Scientist: A lysine on a helix of our target, dihydroneopterin aldolase, meets both chains of this antibody Fv.

The target sequence is MMDILFIDRLTVMAYIGINDWEKNCLQKLIFDLQLSCNTEFFEDHQSVVSYIDYTHVNQVILSLVSQKHFYLIEDVANLIANTLIEKFCIYWVRVKVNKPGAIHNACNVGICVERKNKTLLKSLKKS

The starting design is VH: EVTLKESGPALVKPTQTLTLTCTFSGFSRSTSRRGTGWIRQPPGKALEWLANIPSSILIRYNPSLKNRLTISKDTSKNQVVLTMTNMDPVDTATYYCARGWFLTFDVWGQGTMVTVSS VL: DIQMTQSPSSLSASVGDRVTITCLASEDITIFLAWYQQKPGKAPKLLIYAASFLQSGVPSRFSGSGSGTDYTLTISSLQPEDFATYYCQQENAYPFTFGGGTKVEIK

The two are predicted to dock like this:
Amino acid sequence: MMDILFIDRLTVMAYIGINDWEKNCLQKLIFDLQLSCNTEFFEDHQSVVSYIDYTHVNQVILSLVSQKHFYLIEDVANLIANTLIEKFCIYWVRVKVNKPGAIHNACNVGICVERKNKTLLKSLKKS
Amino acid sequence: EVTLKESGPALVKPTQTLTLTCTFSGFSRSTSRRGTGWIRQPPGKALEWLANIPSSILIRYNPSLKNRLTISKDTSKNQVVLTMTNMDPVDTATYYCARGWFLTFDVWGQGTMVTVSS
Amino acid sequence: DIQMTQSPSSLSASVGDRVTITCLASEDITIFLAWYQQKPGKAPKLLIYAASFLQSGVPSRFSGSGSGTDYTLTISSLQPEDFATYYCQQENAYPFTFGGGTKVEIK
């Protein structure tokens, strides 16, 4: 059985976009995250609680987004998703990035990416 | 608090196999989800990462030593075991086990000095 | 393998001095760099993770900065207990390589 951890509306001020004015202007990015974990996957049956450390997840996301100017929200989403899969041993992640105000007549423009840890998922099927 | 302790022989002859055990004591809810790694330090030299075992499935070895290293986990004994084959005098070092979230090692054992000589 | 070039290899400083140590990665490691302090005969102690986050229990005079390939550890006002060897480690890609170390000595 897989539990899903939600982190909704994580708000970060970031340098994002391709336009010259965006290089000096912080813009709001809003993240919705879904992270899947499975406590029964590990063979430590006395202490088997696969708990995603969401405090470190939050810190890493803030640092990744703030490290530099990103041109495309796709790049931000992909970086976060790949990092969570690789660094936190997460089975599945969905990352939604919203850039409010990117289009004058739209409330929001965003992207949603999904990644799976193929190595961990393959191991689950074999057990 | 979680503590780690390395155990194994202090002296090993060339060509022999080294077996080191890292034993965990103490309690933490997040400890079972954290990775355990082995790092060594030759006398007066820099640290060298050897291996990680975040889970029994996601094992990683230093490529320069991959044919010589085996890491395994015995969760019933709260132990992680490192085996290193074909020891040579250049492998003389202090060997540490360490734990951490992510890939950062925030808890270290005291280290065990292993000397390889005839 | 990602090579970590740490400089200087040693330095002498007085209590109260501002100390800066640098690590240069041979390729982009994003932010995945840790700083460790090691005193003689002791295990390393984590100071900084993810380039800039201070580990719990570490004094605020320590700070880390950088992204990409260039990283810096700063001690704003050196204390007697800070005389030690400092190592950086990249955690972006296996093998997780360490810098050569910086020995901070009393002047």

Colleague: Every structure and binding outcome here is computed, and none is measured. Numbering is sequential along each chain, with H: for heavy, L: for light and no prefix for the target. That lysine is Lys87.

Scientist: H:Trp101 hydrogen-bonds to His56 and rests against it, Val60 and Phe88. The L:Asn92 backbone hydrogen-bonds to Lys87. Assume H:Trp101Tyr and L:Asn92Trp are introduced. Is binding predicted to drop?

Colleague: Yes, it's predicted to drop. The mutant's placement is uncertain, but tyrosine may cover less of that largely nonpolar patch.

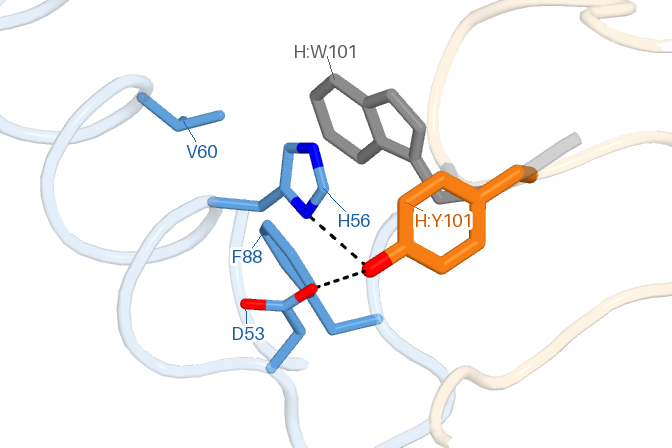
H:Trp101Tyr, old side chain gray and new orange, with target residues His56, Val60 and Phe88 in blue. Each close-up shows one of several predicted models, with close polar atoms joined by dashes; the text follows the consensus of the predictions, so the two can differ.

Scientist: H:Phe102 touches Lys87 and Phe88, and L:Ile31 touches Leu64 and Gln67. Consider H:Phe102Ile and L:Ile31Lys with H:Trp101Met. Do they raise, lower or preserve binding?

Colleague: They lower predicted binding sharply, and no reliable pose emerges. Losing two aromatic rings and putting charge beside Leu64 could both hurt.

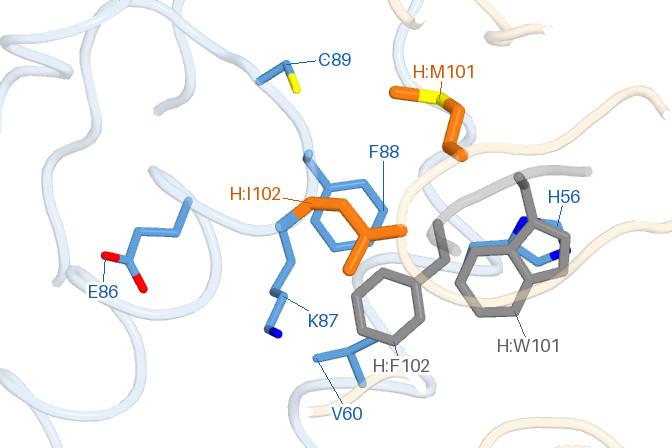
H:Phe102Ile and H:Trp101Met with His56, Val60, Lys87 and Phe88.

Scientist: H:Ser32 grazes Asp44. Is the binder worse after H:Ser32Met, H:Trp101Tyr and L:Ile31Gln?

Colleague: Yes, it's predicted to bind far worse. Its contacts are unclear, though a smaller ring and a polar glutamine might weaken hydrophobic packing.

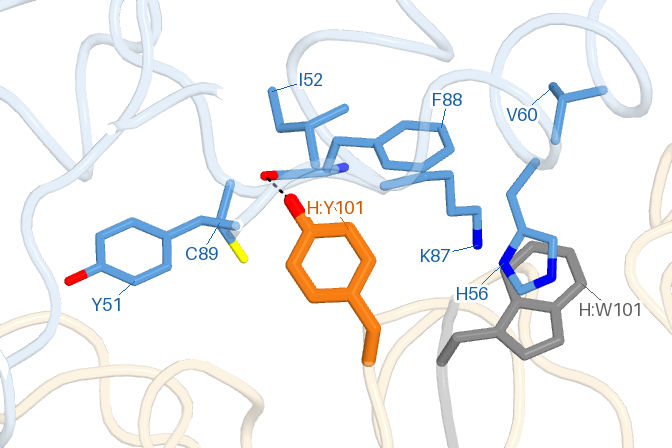
H:Trp101Tyr with His56, Val60, Lys87 and Phe88.

Scientist: H:Arg33 lies against Val49, Ser50 and Tyr51, and H:Ile57 against Phe41 and Ser123. I only have budget for improvements. Does H:Arg33Asn with H:Ile57Val and H:Phe102Leu qualify?

Colleague: It doesn't; predicted binding is about flat. In a shifted pose, the asparagine meets Phe88, the valine keeps Ser123, and the leucine touches Val60, Lys87 and Phe88. New packing may offset what is lost.

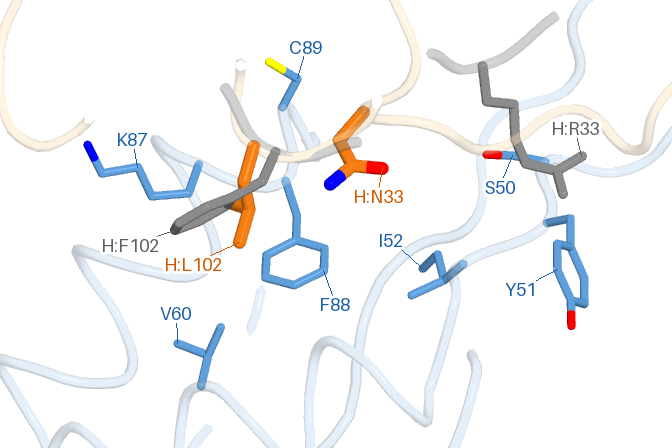
H:Phe102Leu and H:Arg33Asn with Ser50, Tyr51, Val60, Lys87 and Phe88.

Scientist: H:Leu58 contacts Cys89, Thr119 and Leu120. Relative to the current lead, would H:Leu58Gln with L:Asn92Asp be expected to raise or lower binding?

Colleague: Lower it, most likely. The geometry is unresolved, but glutamine's amide may suit those mostly nonpolar neighbours poorly.

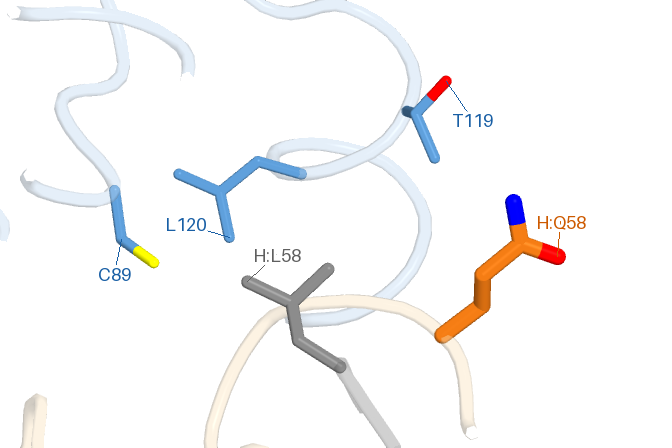
H:Leu58Gln with Cys89, Thr119 and Leu120.

Scientist: L:Phe32 sits against Leu64, Thr83 and Lys87. I'm tempted to drop L:Phe32Arg with H:Arg33Met from the panel. Would I miss a better binder?

Colleague: No, drop it; predicted binding falls steeply, with no dependable placement. Arginine could sacrifice ring packing while repelling Lys87, although its effect isn't isolated.

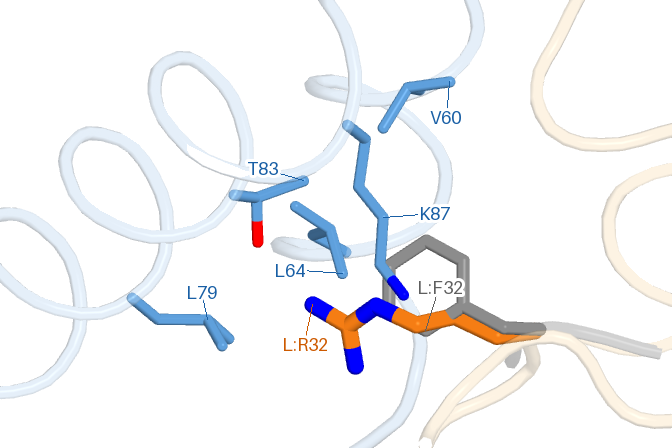
L:Phe32Arg laid onto the earlier design's pose, with Leu64, Thr83 and Lys87.

Scientist: L:Thr30 only brushes Leu64 and Gln67. Assume L:Thr30Ile and H:Trp101Arg are introduced. Is binding predicted to drop?

Colleague: Yes, it's predicted to drop. The new contacts are uncertain, but a flexible, charged arginine seems a poor substitute for a broad ring against Val60 and Phe88.

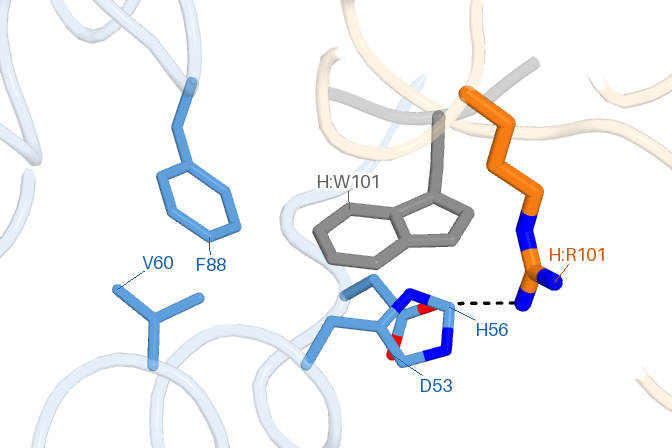
H:Trp101Arg with Asp53, His56, Val60 and Phe88.

Scientist: H:Ser55 touches Phe42. Consider H:Ser55Val together with H:Trp101Arg and L:Thr30Ile. What happens to binding?

Colleague: It's predicted to fall far below the current lead's. The pair alone loses less, suggesting that valine adds a penalty, but without a trustworthy pose the reason is unclear.

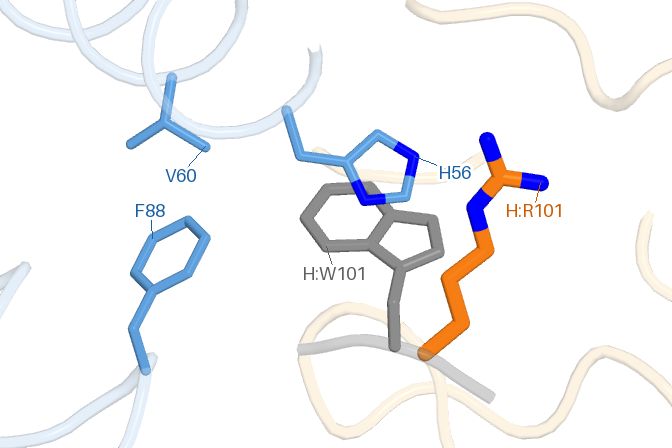
H:Trp101Arg with His56, Val60 and Phe88.

Scientist: Take the residues touching Tyr51, Leu120 and Lys87 again. Is the binder worse after H:Arg33Val, H:Leu58Ile and L:Asn92Trp?

Colleague: Yes, it's predicted to bind worse, and its placement is doubtful. Valine may lack arginine's reach, or tryptophan may crowd Lys87.

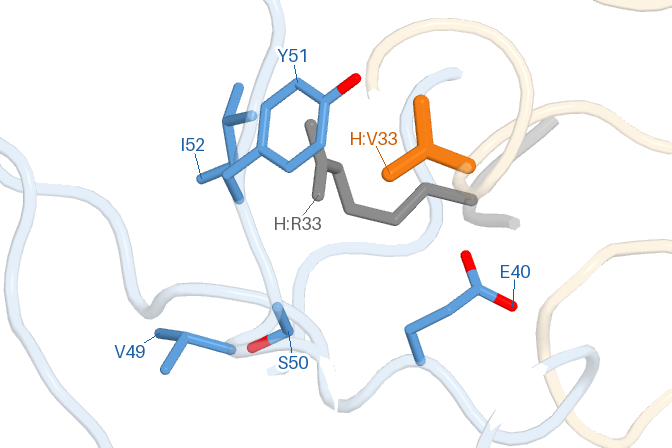
H:Arg33Val with Val49, Ser50 and Tyr51.

Scientist: H:Ser30 has no stable target contact, and L:Thr30 skims Leu64 and Gln67. Does H:Ser30Arg with L:Thr30Ile qualify for my budget?

Colleague: It qualifies; predicted binding goes up, and this mutant replaces the starting design as the current lead. The pose shifts, with H:Arg30 against Tyr51 and L:Ile30 against Gln67. H:Phe27 gains Asp44 and His45, and H:Thr31 forms a backbone-to-backbone hydrogen bond with Tyr51. Larger side chains may extend the interface's edges, though neither earns the credit alone.

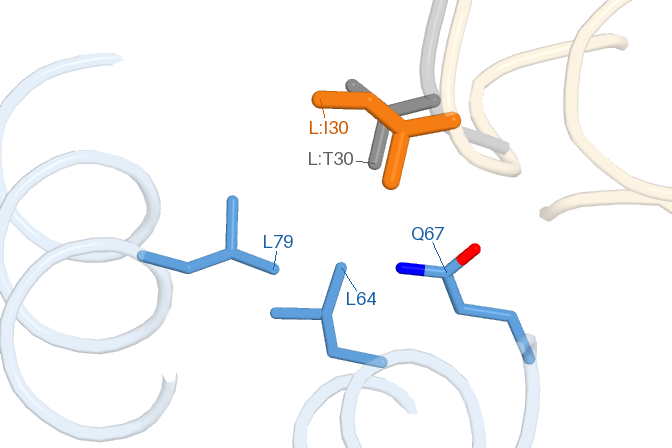
L:Thr30Ile with Leu64, Gln67 and Leu79.

Scientist: H:Arg29 grazes Val48, H:Gly35 has no lasting contact, and the L:Glu91 backbone hydrogen-bonds to Lys87. Would H:Arg29Leu, H:Gly35Ala and L:Glu91His be expected to raise or lower binding?

Colleague: Raise it, most likely, so all three join the current lead. Neither new heavy-chain residue holds the target, and L:His91 only brushes Lys87. The pose moves again: H:Phe102 gains His56, L:Tyr49 hydrogen-bonds to His56, and L:Phe53 gains Val60, while H:Phe27 and H:Arg30 lose their recent contacts. The benefit may be indirect, through loop shape.

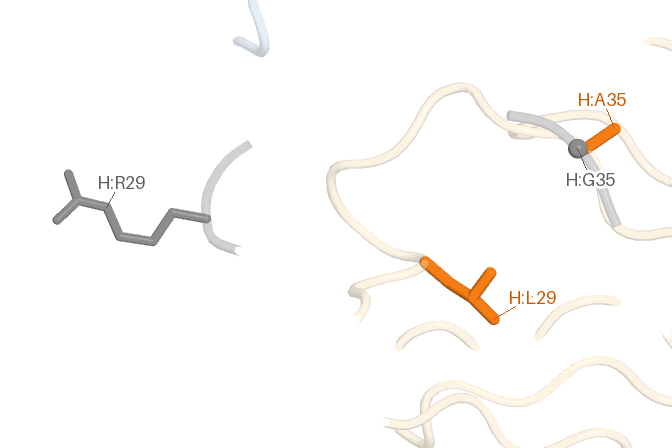
H:Arg29Leu and H:Gly35Ala, with the old binder laid onto the new pose and no target residue close enough to draw.

Scientist: H:Phe102 now touches His56, Val60, Lys87 and Phe88. L:Phe32 still meets Leu64, Thr83 and Lys87, and L:Asn92 still bonds to Lys87. Would dropping H:Phe102Leu with L:Phe32Trp and L:Asn92Asp mean missing a better binder?

Colleague: No, drop it; predicted binding declines greatly. Tryptophan adds Val60 and aspartate keeps the backbone bond, but leucine loses His56 and Val60, and L:Tyr49 stops packing against His56. Those losses may outweigh the gains, which include a salt bridge from H:Arg30 to Glu43.

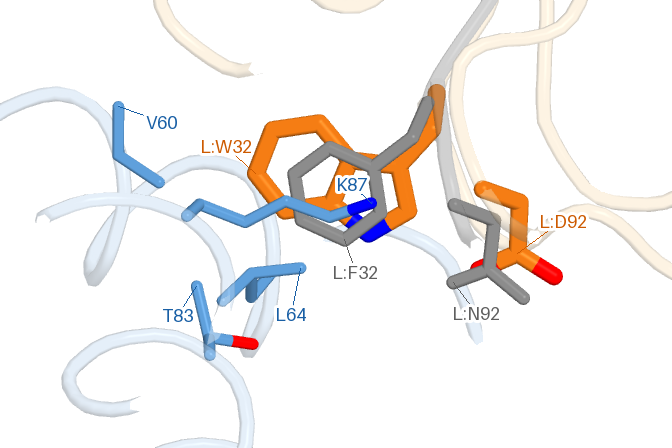
L:Phe32Trp and L:Asn92Asp with Val60, Leu64, Thr83 and Lys87.

Scientist: Assume just H:Phe102Leu and L:Phe32Trp replace those two rings. Is binding predicted to drop?

Colleague: Yes, it's predicted to drop sharply even without the aspartate. The pose shifts, tryptophan again adds Val60, and leucine keeps only Phe88. Leucine may be too small to span both helices here, although the earlier mutant with H:Arg33Asn accommodates it.

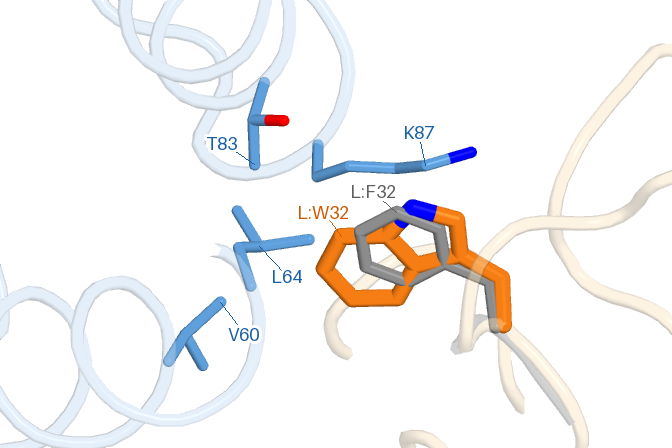
L:Phe32Trp with Val60, Leu64, Thr83 and Lys87.

Scientist: H:Ile57 now contacts Leu120 and Ser123. Consider H:Ile57Val with L:Phe32Trp. Does that raise, lower or preserve binding?

Colleague: It roughly preserves predicted binding, so the current lead stays. Valine keeps both contacts and adds Thr119, while tryptophan keeps phenylalanine's partners. This points to H:Phe102Leu, alone or combined with tryptophan, as the likely problem in the previous two mutants.

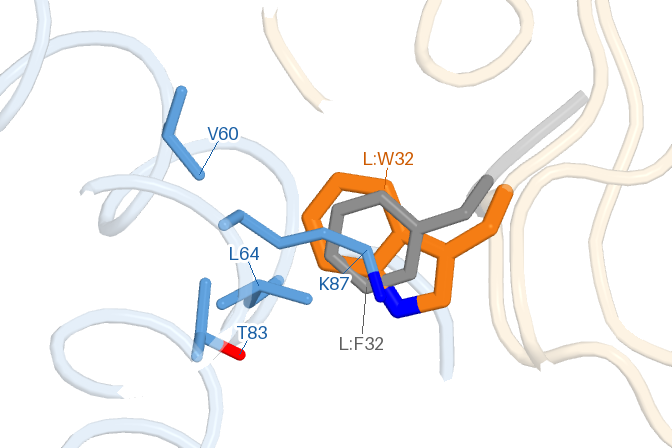
L:Phe32Trp with Val60, Leu64, Thr83 and Lys87.

Scientist: H:Arg33 now hydrogen-bonds to Ser50, and H:Leu58 touches Thr119. Is the binder worse after H:Arg33Thr and H:Leu58Tyr?

Colleague: No, it's predicted to bind about the same, and neither change is kept. Threonine loses steady contact while tyrosine retains Thr119, so the Ser50 bond seems dispensable, unless tyrosine compensates.

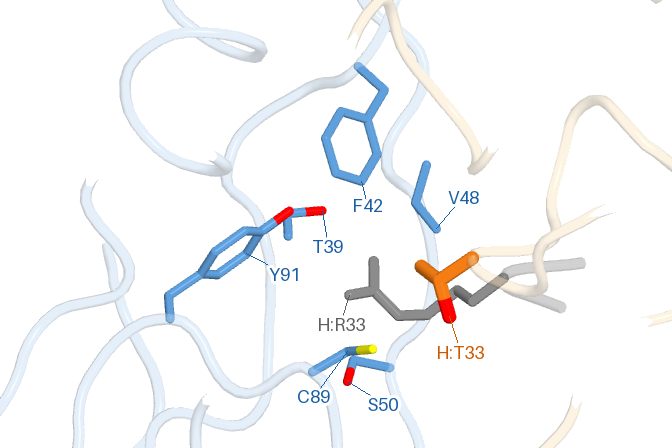
H:Arg33Thr with Phe42, Val48 and Ser50.

Scientist: Which design comes out best overall?

Colleague: The one carrying H:Arg29Leu, H:Ser30Arg, H:Gly35Ala, L:Thr30Ile and L:Glu91His. It's predicted to bind far better than the start, with moderate confidence in its interface.

Its sequence is VH: EVTLKESGPALVKPTQTLTLTCTFSGFSLRTSRRATGWIRQPPGKALEWLANIPSSILIRYNPSLKNRLTISKDTSKNQVVLTMTNMDPVDTATYYCARGWFLTFDVWGQGTMVTVSS VL: DIQMTQSPSSLSASVGDRVTITCLASEDIIIFLAWYQQKPGKAPKLLIYAASFLQSGVPSRFSGSGSGTDYTLTISSLQPEDFATYYCQQHNAYPFTFGGGTKVEIK

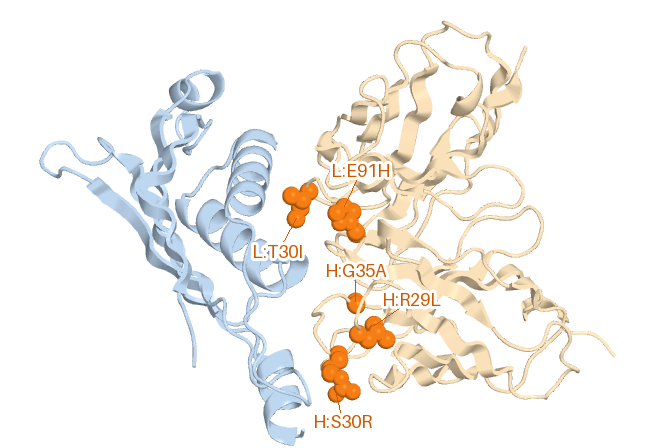
The final complex, target pale blue and binder pale orange, with side chains that differ from the start as orange spheres.

Scientist: So what does this target want from a binder?

Colleague: The predictions favor aromatic rings across its helices: H:Trp101 and L:Tyr49 at His56, H:Phe102 spanning His56, Val60, Lys87 and Phe88, L:Phe53 at Val60, and phenylalanine or perhaps tryptophan at L:32 against Leu64 and Lys87. Beside them, they favor nonpolar L:Ile30 at Leu79 and L:Ile31 at Leu64, with the L:Asn92 backbone holding Lys87. The other retained changes may help by positioning the loops, while H:33, H:57 and H:58 tolerate some substitutions.

Because the changes come in groups, the warnings are inferences: avoid replacing H:Trp101, shrinking H:Phe102 in this pose, putting valine at H:55, or placing charged or strongly polar side chains at L:31 and L:32.